The binder covers a patch of a serine hydroxymethyltransferase-like domain-containing protein where a helix bearing nonpolar side chains lies beside polar loops and strands that mix greasy and charged groups. It is a 77-residue minibinder, and it meets this surface with two helices and the loop between them.

Target sequence: MLQGGPHNVQIAALATQLMEVKTPEFAEYMKQVVANCRALAKVLIDAGEKLITDGTDNHLLMWDVRPHKLTGSKVEKLLEYANITVNKNSVVGDKSALTPGGIRIGTPALTTRGFNETEFEQIGHFLIRSIKIAVRVQEATGKKLVDFEKALKDDEEVKQLHDDVKALAVQFSIPGN

Starting binder sequence: SADMVEFRRLLALFLKAANDQDLSFRQYSPEDPESLKRAKRASKETRRQYHRLMAHYDKMARHAAEAARRLGIHHHH

Backbone model:
């Protein structure tokens, strides 16, 4: 074959196809992950919440709940009852559990499910509501996590938050569609 | 290709920075001022590596578009 024969054309076409199929999709995904994290961080910061690093071009943030005299365990437990799963950063039984008062929040998982900035802004408002509920419940139950958790099970504001979270989440169900 | 080799290298550097950031957040302690500095540094490094990776992607996209033009494969954006 002479002068950039069929092999060069086929190789160039294949390389173009691979870049078009895989790399552009990955780049757009990463941009959306960062945009979502920025949107979530802005809602929290505007509400007066403390983030450990103040970063805006990230896929991960750390929410410091200790200004409210709460532990990460209490907030994470409340969020579980409200059907909000923040990363696996449990304060119990994990190395990150040795960082009391911090909740690690990442945006990749929900971005994969189709969430954008609008949904992450709503999540930010849900987190702000959860803090208000947690402060009230802690005032009624004292310091022990066990007593705090017992009060969550029948709390009407937690039930309403759960229902509001569920209403958002069902719009983006991936299984079965 | 050399562009894809470099993209995979930069992707690995970004994933390492992201993992180091996650670790630094898990190790943060308010009673350890160095842990805050590590978390801030790791977050800044993750941001830097993200921008490096995206800049290389933009270059790869331009190279792919020029190659397609030379082969008579044209697209409107």
């Amino acid at each position: 074959m002479l002068q950039g024969g069929p092999h060069n054309v086929q190789i160039a076409a294949l390389a173009t196809q691979l870049m078009e199929v895989k790399t552009p999709e990955f780049a757009e995904y990463m941009k959306q992950v960062v945009a979502n994290c920025r949107a979530l961080a802005k809602v929290l910061i505007d509400a007066g919440e403390k983030l450990i690093t103040d970063g805006t071009d990230n896929h991960l943030l750390m929410w410091d709940v200790r200004p409210h005299k709460l532990t990460g365990s209490k907030v994470e437990k409340l969020l579980e009852y409200a059907n909000i799963t923040v990363n696996k950063n449990s304060v119990v039984g994990d190395k990150s559990a040795l960082t009391p008062g911090g909740i690690r929040i990442g945006t990749p998982a929900l971005t994969t499910r189709g969430f954008n900035e609008t949904e992450f802004e709503q999540i930010g408002h849900f987190l702000i509501r959860s803090i208000k509920i947690a402060v009230r419940v802690q005032e009624a139950t004292g310091k022990k996590l066990v007593d705090f958790e017992k009060a969550l099970k029948d709390d009407e504001e937690v039930k309403q938050l759960h229902d509001d979270v569920k209403a958002l989440a069902v719009q983006f169900s991936i299984p079965g569609n | 290709s050399a562009d894809m080799v470099e993209f995979r290298r930069l992707l690995a550097l970004f994933l390492k920075a992201a993992n180091d950031q996650d670790l630094s957040f898990r190790q943060y302690s308010p009673e350890d001022p160095e842990s805050l500095k590590r978390a801030k540094r790791a977050s800044k490094e993750t941001r830097r590596q993200y921008h490096r990776l995206m800049a290389h992607y933009d270059k790869m996209a331009r190279h792919a578009a020029e190659a397609a033009r030379r082969l008579g494969i044209h697209h409107h954006h």

All structures are predicted, and each outcome comes from comparing modelled interfaces, with nothing measured. Every trial edits the best design so far, called the parent, and is judged against it. Residues belong to the binder unless marked as the target's.

Problem 1. Gln21, in the first helix, hydrogen-bonds to target Asn58 and rests against target Leu60. What does Gln21Tyr do?

Solution. The edit is expected to reduce affinity and is dropped. Tyrosine touches both target residues but lacks the hydrogen bond, and the binder shifts, gaining some contacts elsewhere while Phe7 leaves target Thr23. The lost bond and altered seating may outweigh the gains in this parent.

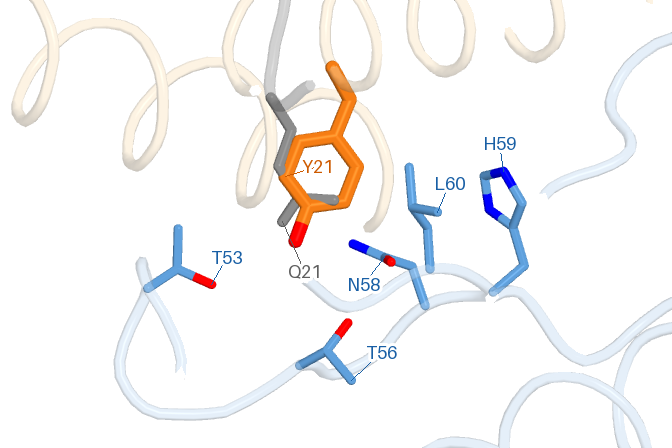
Gln21Tyr is shown near target Asn58, His59 and Leu60, with the old side chain gray, the new one orange and target residues blue. Each close-up shows one of several predicted models, with close polar atoms joined by dashes; the discussion ignores those that don't recur across predictions.

Problem 2. Phe14, in the first helix, lies against target Met30. How does Phe14Tyr fare?

Solution. This variant is predicted to bind more tightly and becomes the parent. Tyr14 keeps the contact with target Met30, whose sulfur-containing side chain suits an aromatic partner. The added hydroxyl shows no new interaction here, so the contacts leave the gain unexplained.

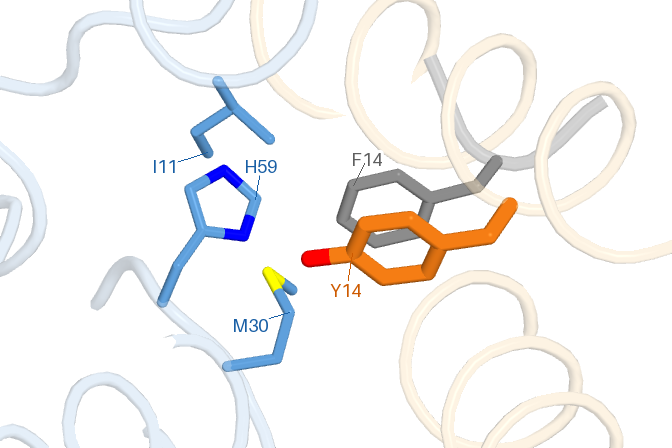
Phe14Tyr is shown with target Ile11, Met30 and His59.

Problem 3. Asn19 has no steady partner, Gln21 meets target Asn58 and Leu60, and Arg26 sits near the like charge of target Arg104. In the second helix, Met54 touches target Ala27, Met30 and Lys31. What follows from combining Asn19His, Gln21Lys, Arg26Ser and Met54Asp?

Solution. Much weaker binding is predicted, and the parent stays. The variant cannot be placed reliably on the target. Putting a charged aspartate into methionine's largely nonpolar site is a plausible cause, but no edit is isolated.

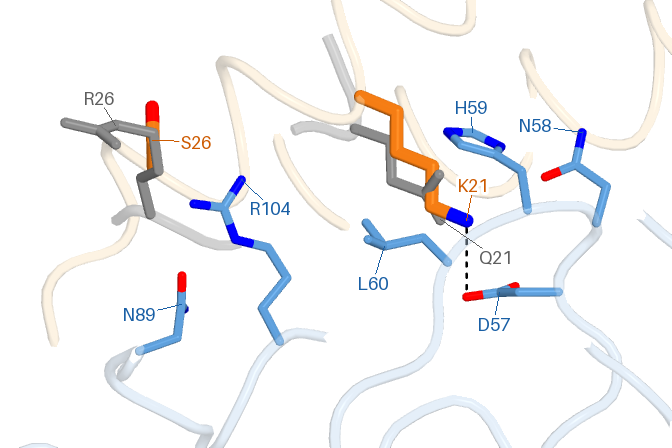
Gln21Lys and Arg26Ser are shown with target Asn58, Leu60 and Arg104.

Problem 4. Phe7 touches target Thr23, Gln21 bonds to target Asn58, and Tyr57 covers target Thr23, Pro24 and Ala27. Phe25, late in the first helix, nestles among target Thr53, Leu60, Leu61, Met62 and Arg104. What do Phe7Asn, Gln21Ser, Phe25Leu and Tyr57Phe do together?

Solution. They are expected to reduce affinity greatly and are discarded. No dependable binding arrangement emerges. All four side chains shrink, which may remove too much contact, though their separate effects are hidden.

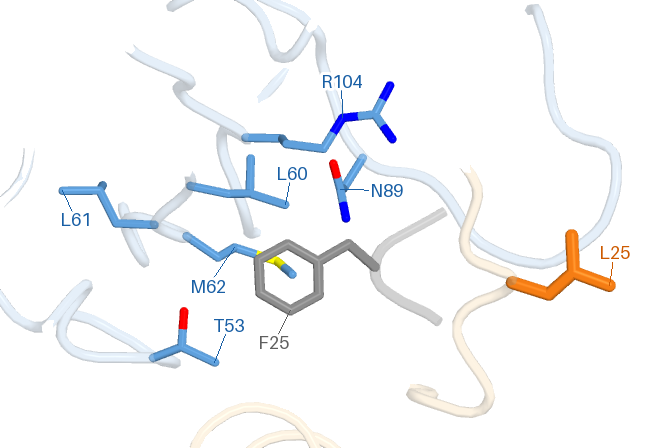
Phe25Leu, laid onto the parent's pose, is shown with target Thr53, Leu60, Met62 and Arg104.

Problem 5. Phe25 spans target Thr53 and the neighboring strands. What happens with Phe25Leu alone?

Solution. The design is predicted to bind far more weakly and is set aside. Its placement is again uncertain, so this edit could by itself account for the previous loss. Leucine is nonpolar, but its branched shape probably fits here less well than the flat ring.

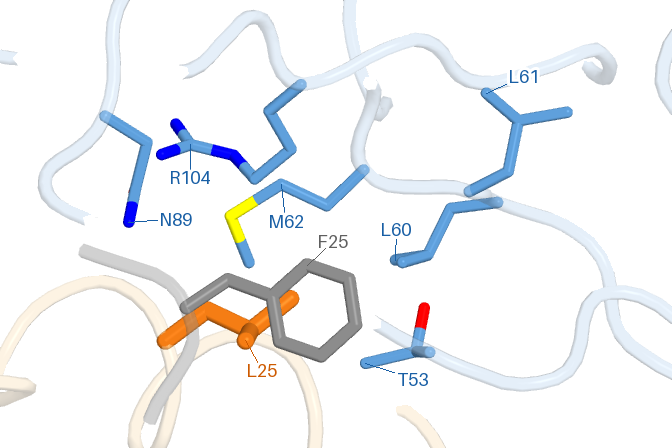
Phe25Leu is shown among target Thr53, Leu60, Leu61, Met62 and Arg104.

Problem 6. Phe25Tyr adds a hydroxyl to the same ring, which lies against target Leu60, Leu61 and Met62. What is the effect?

Solution. A large fall in affinity is expected, so Phe25 stays. Tyrosine keeps most contacts and gains a backbone hydrogen bond with target Asn89, while Arg47 forms a salt bridge to target Asp54. However, the ring leaves target Leu61, and Ser43 loses its backbone bond to target Asn58. The hydroxyl may be hard to accommodate among nonpolar neighbors.

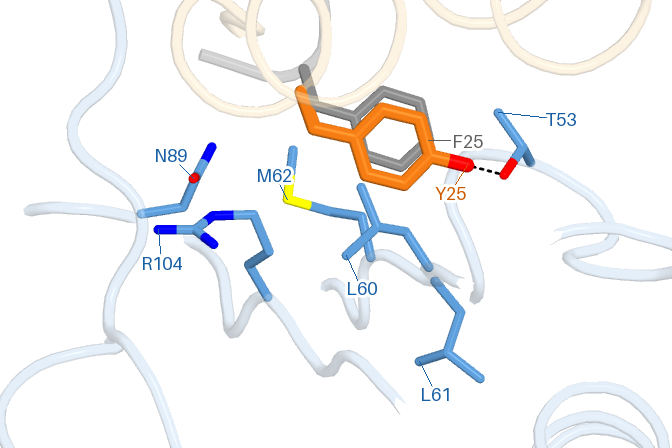
Phe25Tyr is shown with target Leu60, Leu61, Met62 and Asn89.

Problem 7. Leu15 has no steady partner, Asp22 grazes target Leu60 and Arg104, Phe25 occupies its site by the strands, and Arg47 lies along target Thr56 and Asp57. How does the set Leu15Gln, Asp22Glu, Phe25Met and Arg47Asn fare?

Solution. It is expected to reduce affinity and is not kept. Glu22 forms a salt bridge with target Arg104 and Asn47 hydrogen-bonds to target Asn58, while Gln15 stays unengaged. Met25 misses target Thr53, and Ser43 and His51 lose contacts with the target's Asp57–Asn58 loop. The new polar pairs apparently fail to offset the losses.

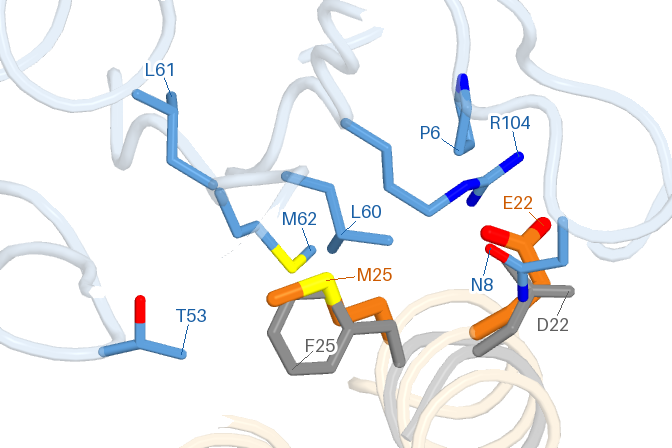
Phe25Met and Asp22Glu are shown with target Thr53, Leu60, Met62 and Arg104.

Problem 8. Phe25Trp enlarges the ring that reaches from target Thr53 to target Arg104. How does binding respond?

Solution. The variant is predicted to bind more weakly, leaving the parent in place. Of the old partners, tryptophan keeps only target Met62, although it gains a backbone hydrogen bond with target Asn89 and new contacts appear elsewhere. Ser43 loses a hydrogen bond to target Asn58. The double ring seems too bulky to sit as phenylalanine does.

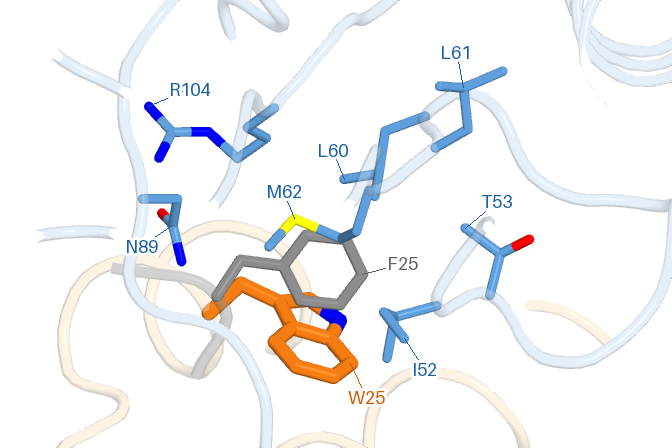
Phe25Trp is shown with target Thr53, Leu60, Met62 and Asn89.

Problem 9. Thr46, in the second helix, touches target Asn58. What does Thr46Tyr bring?

Solution. Lower affinity is expected, and Thr46 remains. Tyrosine reaches both target Asn58 and His59, but Ser43 loses its hydrogen bonding to that asparagine. The larger side chain may buy surface contact at the cost of well-aligned polar bonds.

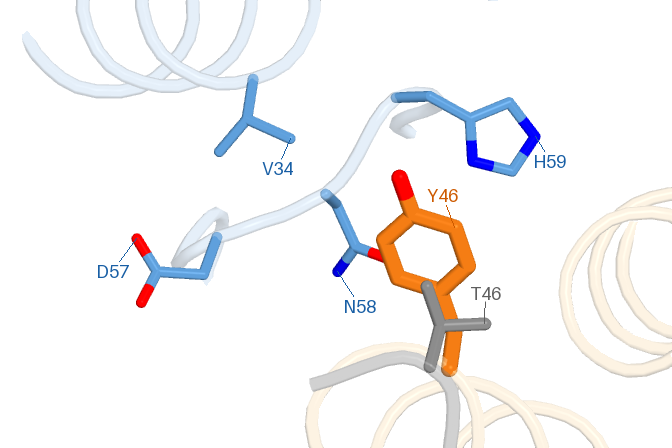
Thr46Tyr is shown with target Asp57, Asn58 and His59.

Problem 10. Phe25Met replaces the ring against target Leu60, Leu61 and Met62 with a flexible chain. How does it do alone?

Solution. It is predicted to weaken binding greatly and is rejected. The model finds no trustworthy placement, suggesting that methionine stands in poorly for the ring. The milder loss in trial 7 implies that the accompanying edits partly compensate.

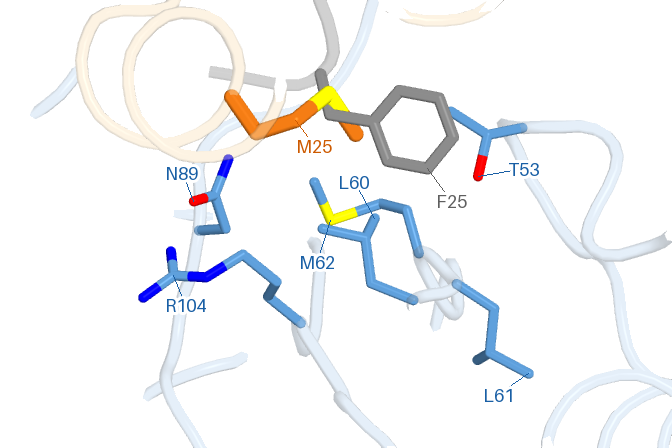
Phe25Met is shown with target Leu60, Leu61, Met62 and Arg104.

Problem 11. Phe7 touches target Thr23, and Asp22 brushes target Leu60 and Arg104. Ser43 meets target Thr53 and hydrogen-bonds to target Asn58, while Asp58 forms a salt bridge with target Lys31. What comes of Phe7Met, Asp22Asn, Ser43Thr and Asp58Ile?

Solution. The combination is expected to reduce affinity sharply, and none of it is kept. The complex is too uncertain for contacts to be read. Removing acidic groups near positive target residues could contribute, as could crowding at position 43.

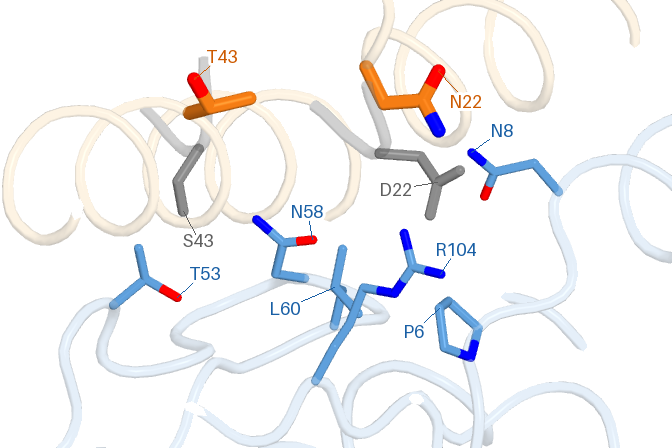
Asp22Asn and Ser43Thr, laid onto the parent's pose, are shown with target Thr53, Asn58, Leu60 and Arg104.

Problem 12. Gln21 still bonds to target Asn58 and touches target Leu60. What does Gln21Tyr do now that the parent carries Tyr14?

Solution. Predicted affinity is about unchanged, so the parent stays. Tyr21 lies against target Asn58, His59 and Leu60 and hydrogen-bonds to that leucine's backbone. Among other changes, Phe25 leaves target Thr53 and His51 leaves target Asp57. Gains and losses seem to cancel, and comparison with trial 1 suggests that this edit depends on its surroundings.

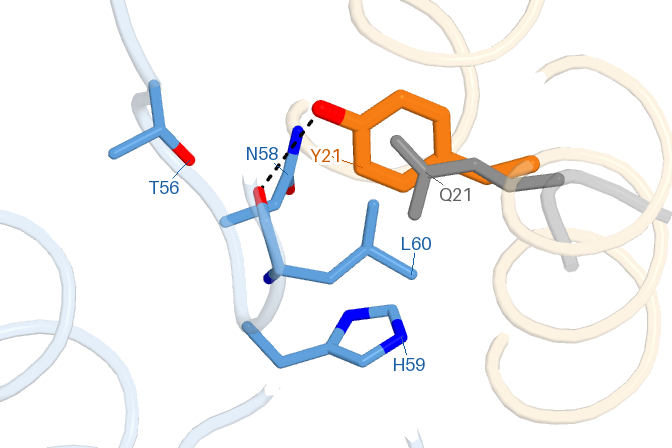
Gln21Tyr is shown with target Thr56, Asn58, His59 and Leu60.

Problem 13. Tyr50, in the second helix, rests on target Met30, Val34 and Asp57. What is the result of Tyr50Pro?

Solution. The variant is predicted to bind much more weakly and is discarded. It has no reliable position on the target. Proline removes the aromatic surface and cannot donate a backbone hydrogen bond, so it probably disturbs the helix as well.

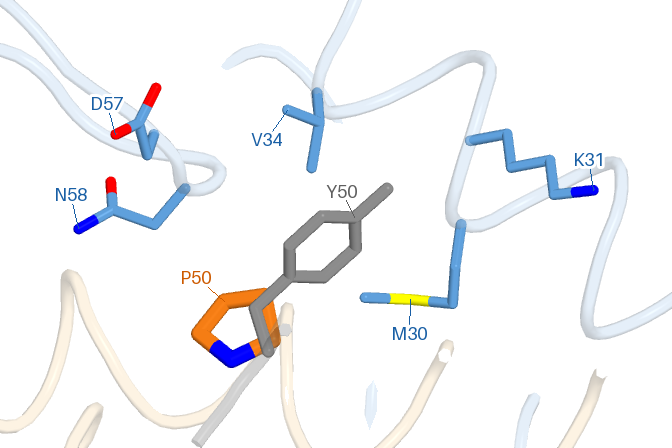
Tyr50Pro is shown with target Met30, Val34 and Asp57.

Problem 14. Further along the second helix, Tyr57 covers target Thr23, Pro24 and Ala27. What does Tyr57Leu do?

Solution. The edit is expected to enhance affinity and joins Tyr14 in the parent. Leucine trades target Pro24 for target Phe26 and keeps the other partners. Tyr14 now hydrogen-bonds to target His59, though the Asp58 salt bridge and Ser43 backbone bond disappear. A compact nonpolar side chain may nest better against this target helix.

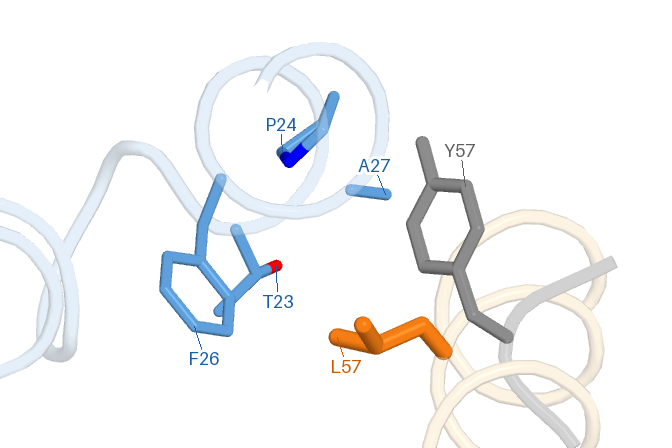
Tyr57Leu is shown with target Thr23, Pro24, Phe26 and Ala27.

Problem 15. Tyr50Phe removes the hydroxyl from the side chain touching target Met30, Val34 and Asp57. How does it fare?

Solution. Far weaker binding is predicted, so Tyr50 is retained. Phenylalanine keeps the nonpolar partners but no longer reaches target Asp57, and Arg47 leaves target Thr56. The hydroxyl probably suits the polar rim of this patch, although no specific hydrogen bond accounts for so large a loss.

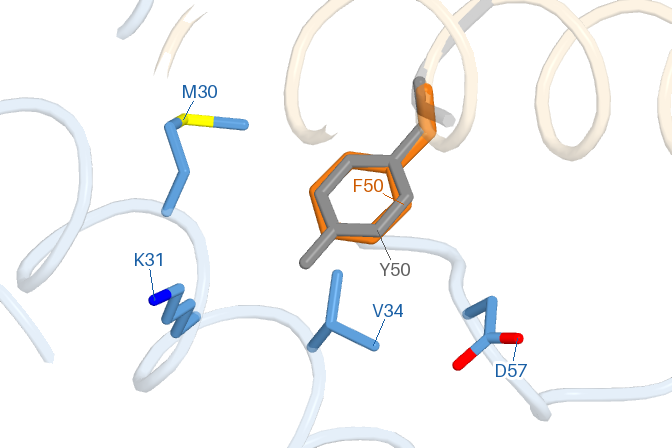
Tyr50Phe is shown with target Met30, Lys31, Val34 and Asp57.

Problem 16. Ala39, early in the second helix, only skims target Thr53. What happens with Ala39Val?

Solution. This edit is expected to reduce affinity, and the parent is unchanged. Valine makes no firmer contact, while Ser43 loses its hold on target Thr53 and Asn58, and Arg47 leaves target Thr56. In this parent, the extra bulk may nudge the helix off the target loop.

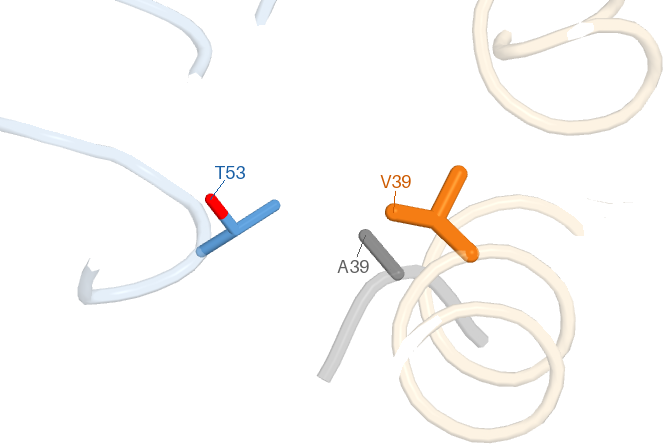
Ala39Val is shown beside target Thr53.

Problem 17. Leu53, in the second helix, makes glancing contact with target Phe26. What does Leu53Phe do?

Solution. The design is predicted to bind far more weakly and is dropped. The new ring presses against target Phe26 and Met30, but Phe7 leaves target Thr23 and Arg47 leaves target Thr56. It may act as a wedge, adding local contact while loosening the wider fit.

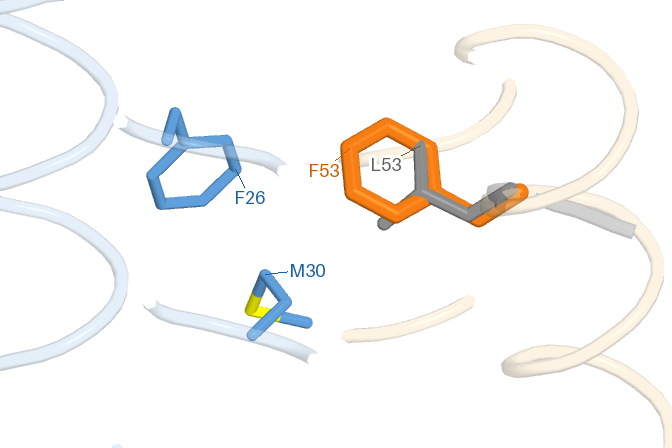
Leu53Phe is shown with target Phe26 and Met30.

Problem 18. Gln21 meets target Asn58 and Leu60, Phe25 spans target Thr53 and the strands, Ala39 skims target Thr53, and Arg47 lies along target Thr56 and Asp57. What do Gln21Tyr, Phe25Thr, Ala39Val and Arg47Lys do together?

Solution. They are expected to enhance affinity, and all four are kept. The binder shifts, with Tyr21 against target Asn58, His59 and Leu60. Thr25 touches target Met62 and hydrogen-bonds to target Arg104, while Lys47 forms a salt bridge with target Asp57. Lys47 and Ser43 gain backbone bonds with target Asn58, and Val39 remains peripheral. Losses include the Tyr14 bond to target His59 and the Tyr50 contact with target Asp57. The new seating may let polar pairs replace the phenylalanine's packing, but no single edit can take the credit.

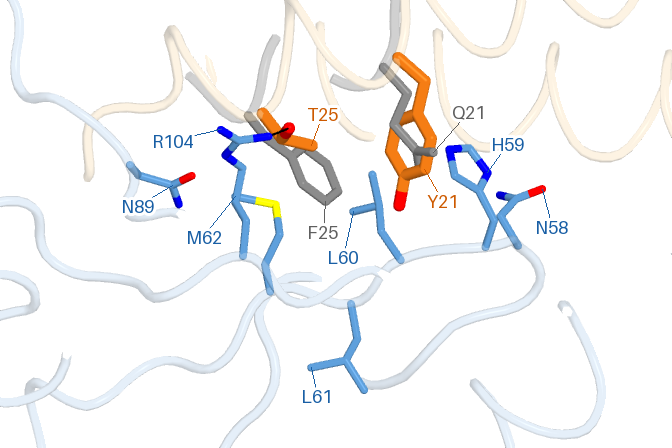
Phe25Thr and Gln21Tyr are shown with target Asn58, His59, Leu60, Met62 and Arg104.

This last variant is the best overall and is predicted to bind far more tightly than the start, with a confidently modelled interface. It carries Phe14Tyr, Gln21Tyr, Phe25Thr, Ala39Val, Arg47Lys and Tyr57Leu.

Final binder sequence: SADMVEFRRLLALYLKAANDYDLSTRQYSPEDPESLKRVKRASKETKRQYHRLMAHLDKMARHAAEAARRLGIHHHH

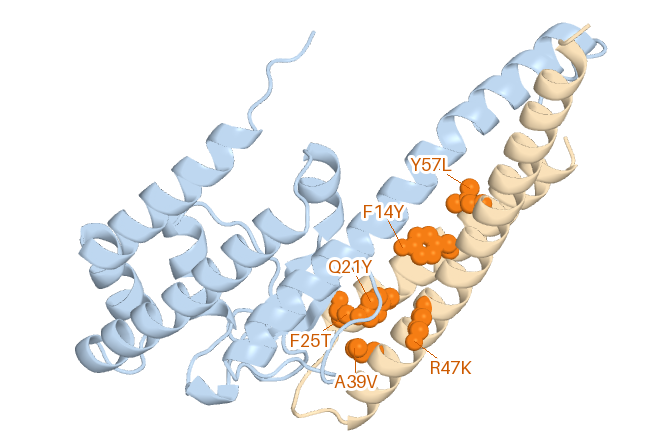
The whole final complex is shown with the target pale blue, the binder pale orange and the side chains that differ from the start as orange spheres.

Along the target helix from Thr23 to Val34, the predictions favor a largely nonpolar binder face made of Phe7, Leu11, Tyr14, Tyr50, Met54 and Leu57. They prefer tyrosine to phenylalanine at positions 14 and 50, and leucine to the aromatic residues tried at 53 and 57.

At the target's loops and strands, they favor Ser43 hydrogen-bonding to target Asn58, with Tyr21, a small polar Thr25 and a positive Lys47 introduced together alongside Val39. Tyr28 and Pro30 extend the interface over target Ius52, Met62 and Arg66. The predictions argue against proline at position 50, a bulky ring at 46, and swapping Phe25 alone for leucine, methionine or a larger ring. They also favor judging edits in combination, since Tyr21 and Val39 bring no predicted gain singly yet both belong to the best design.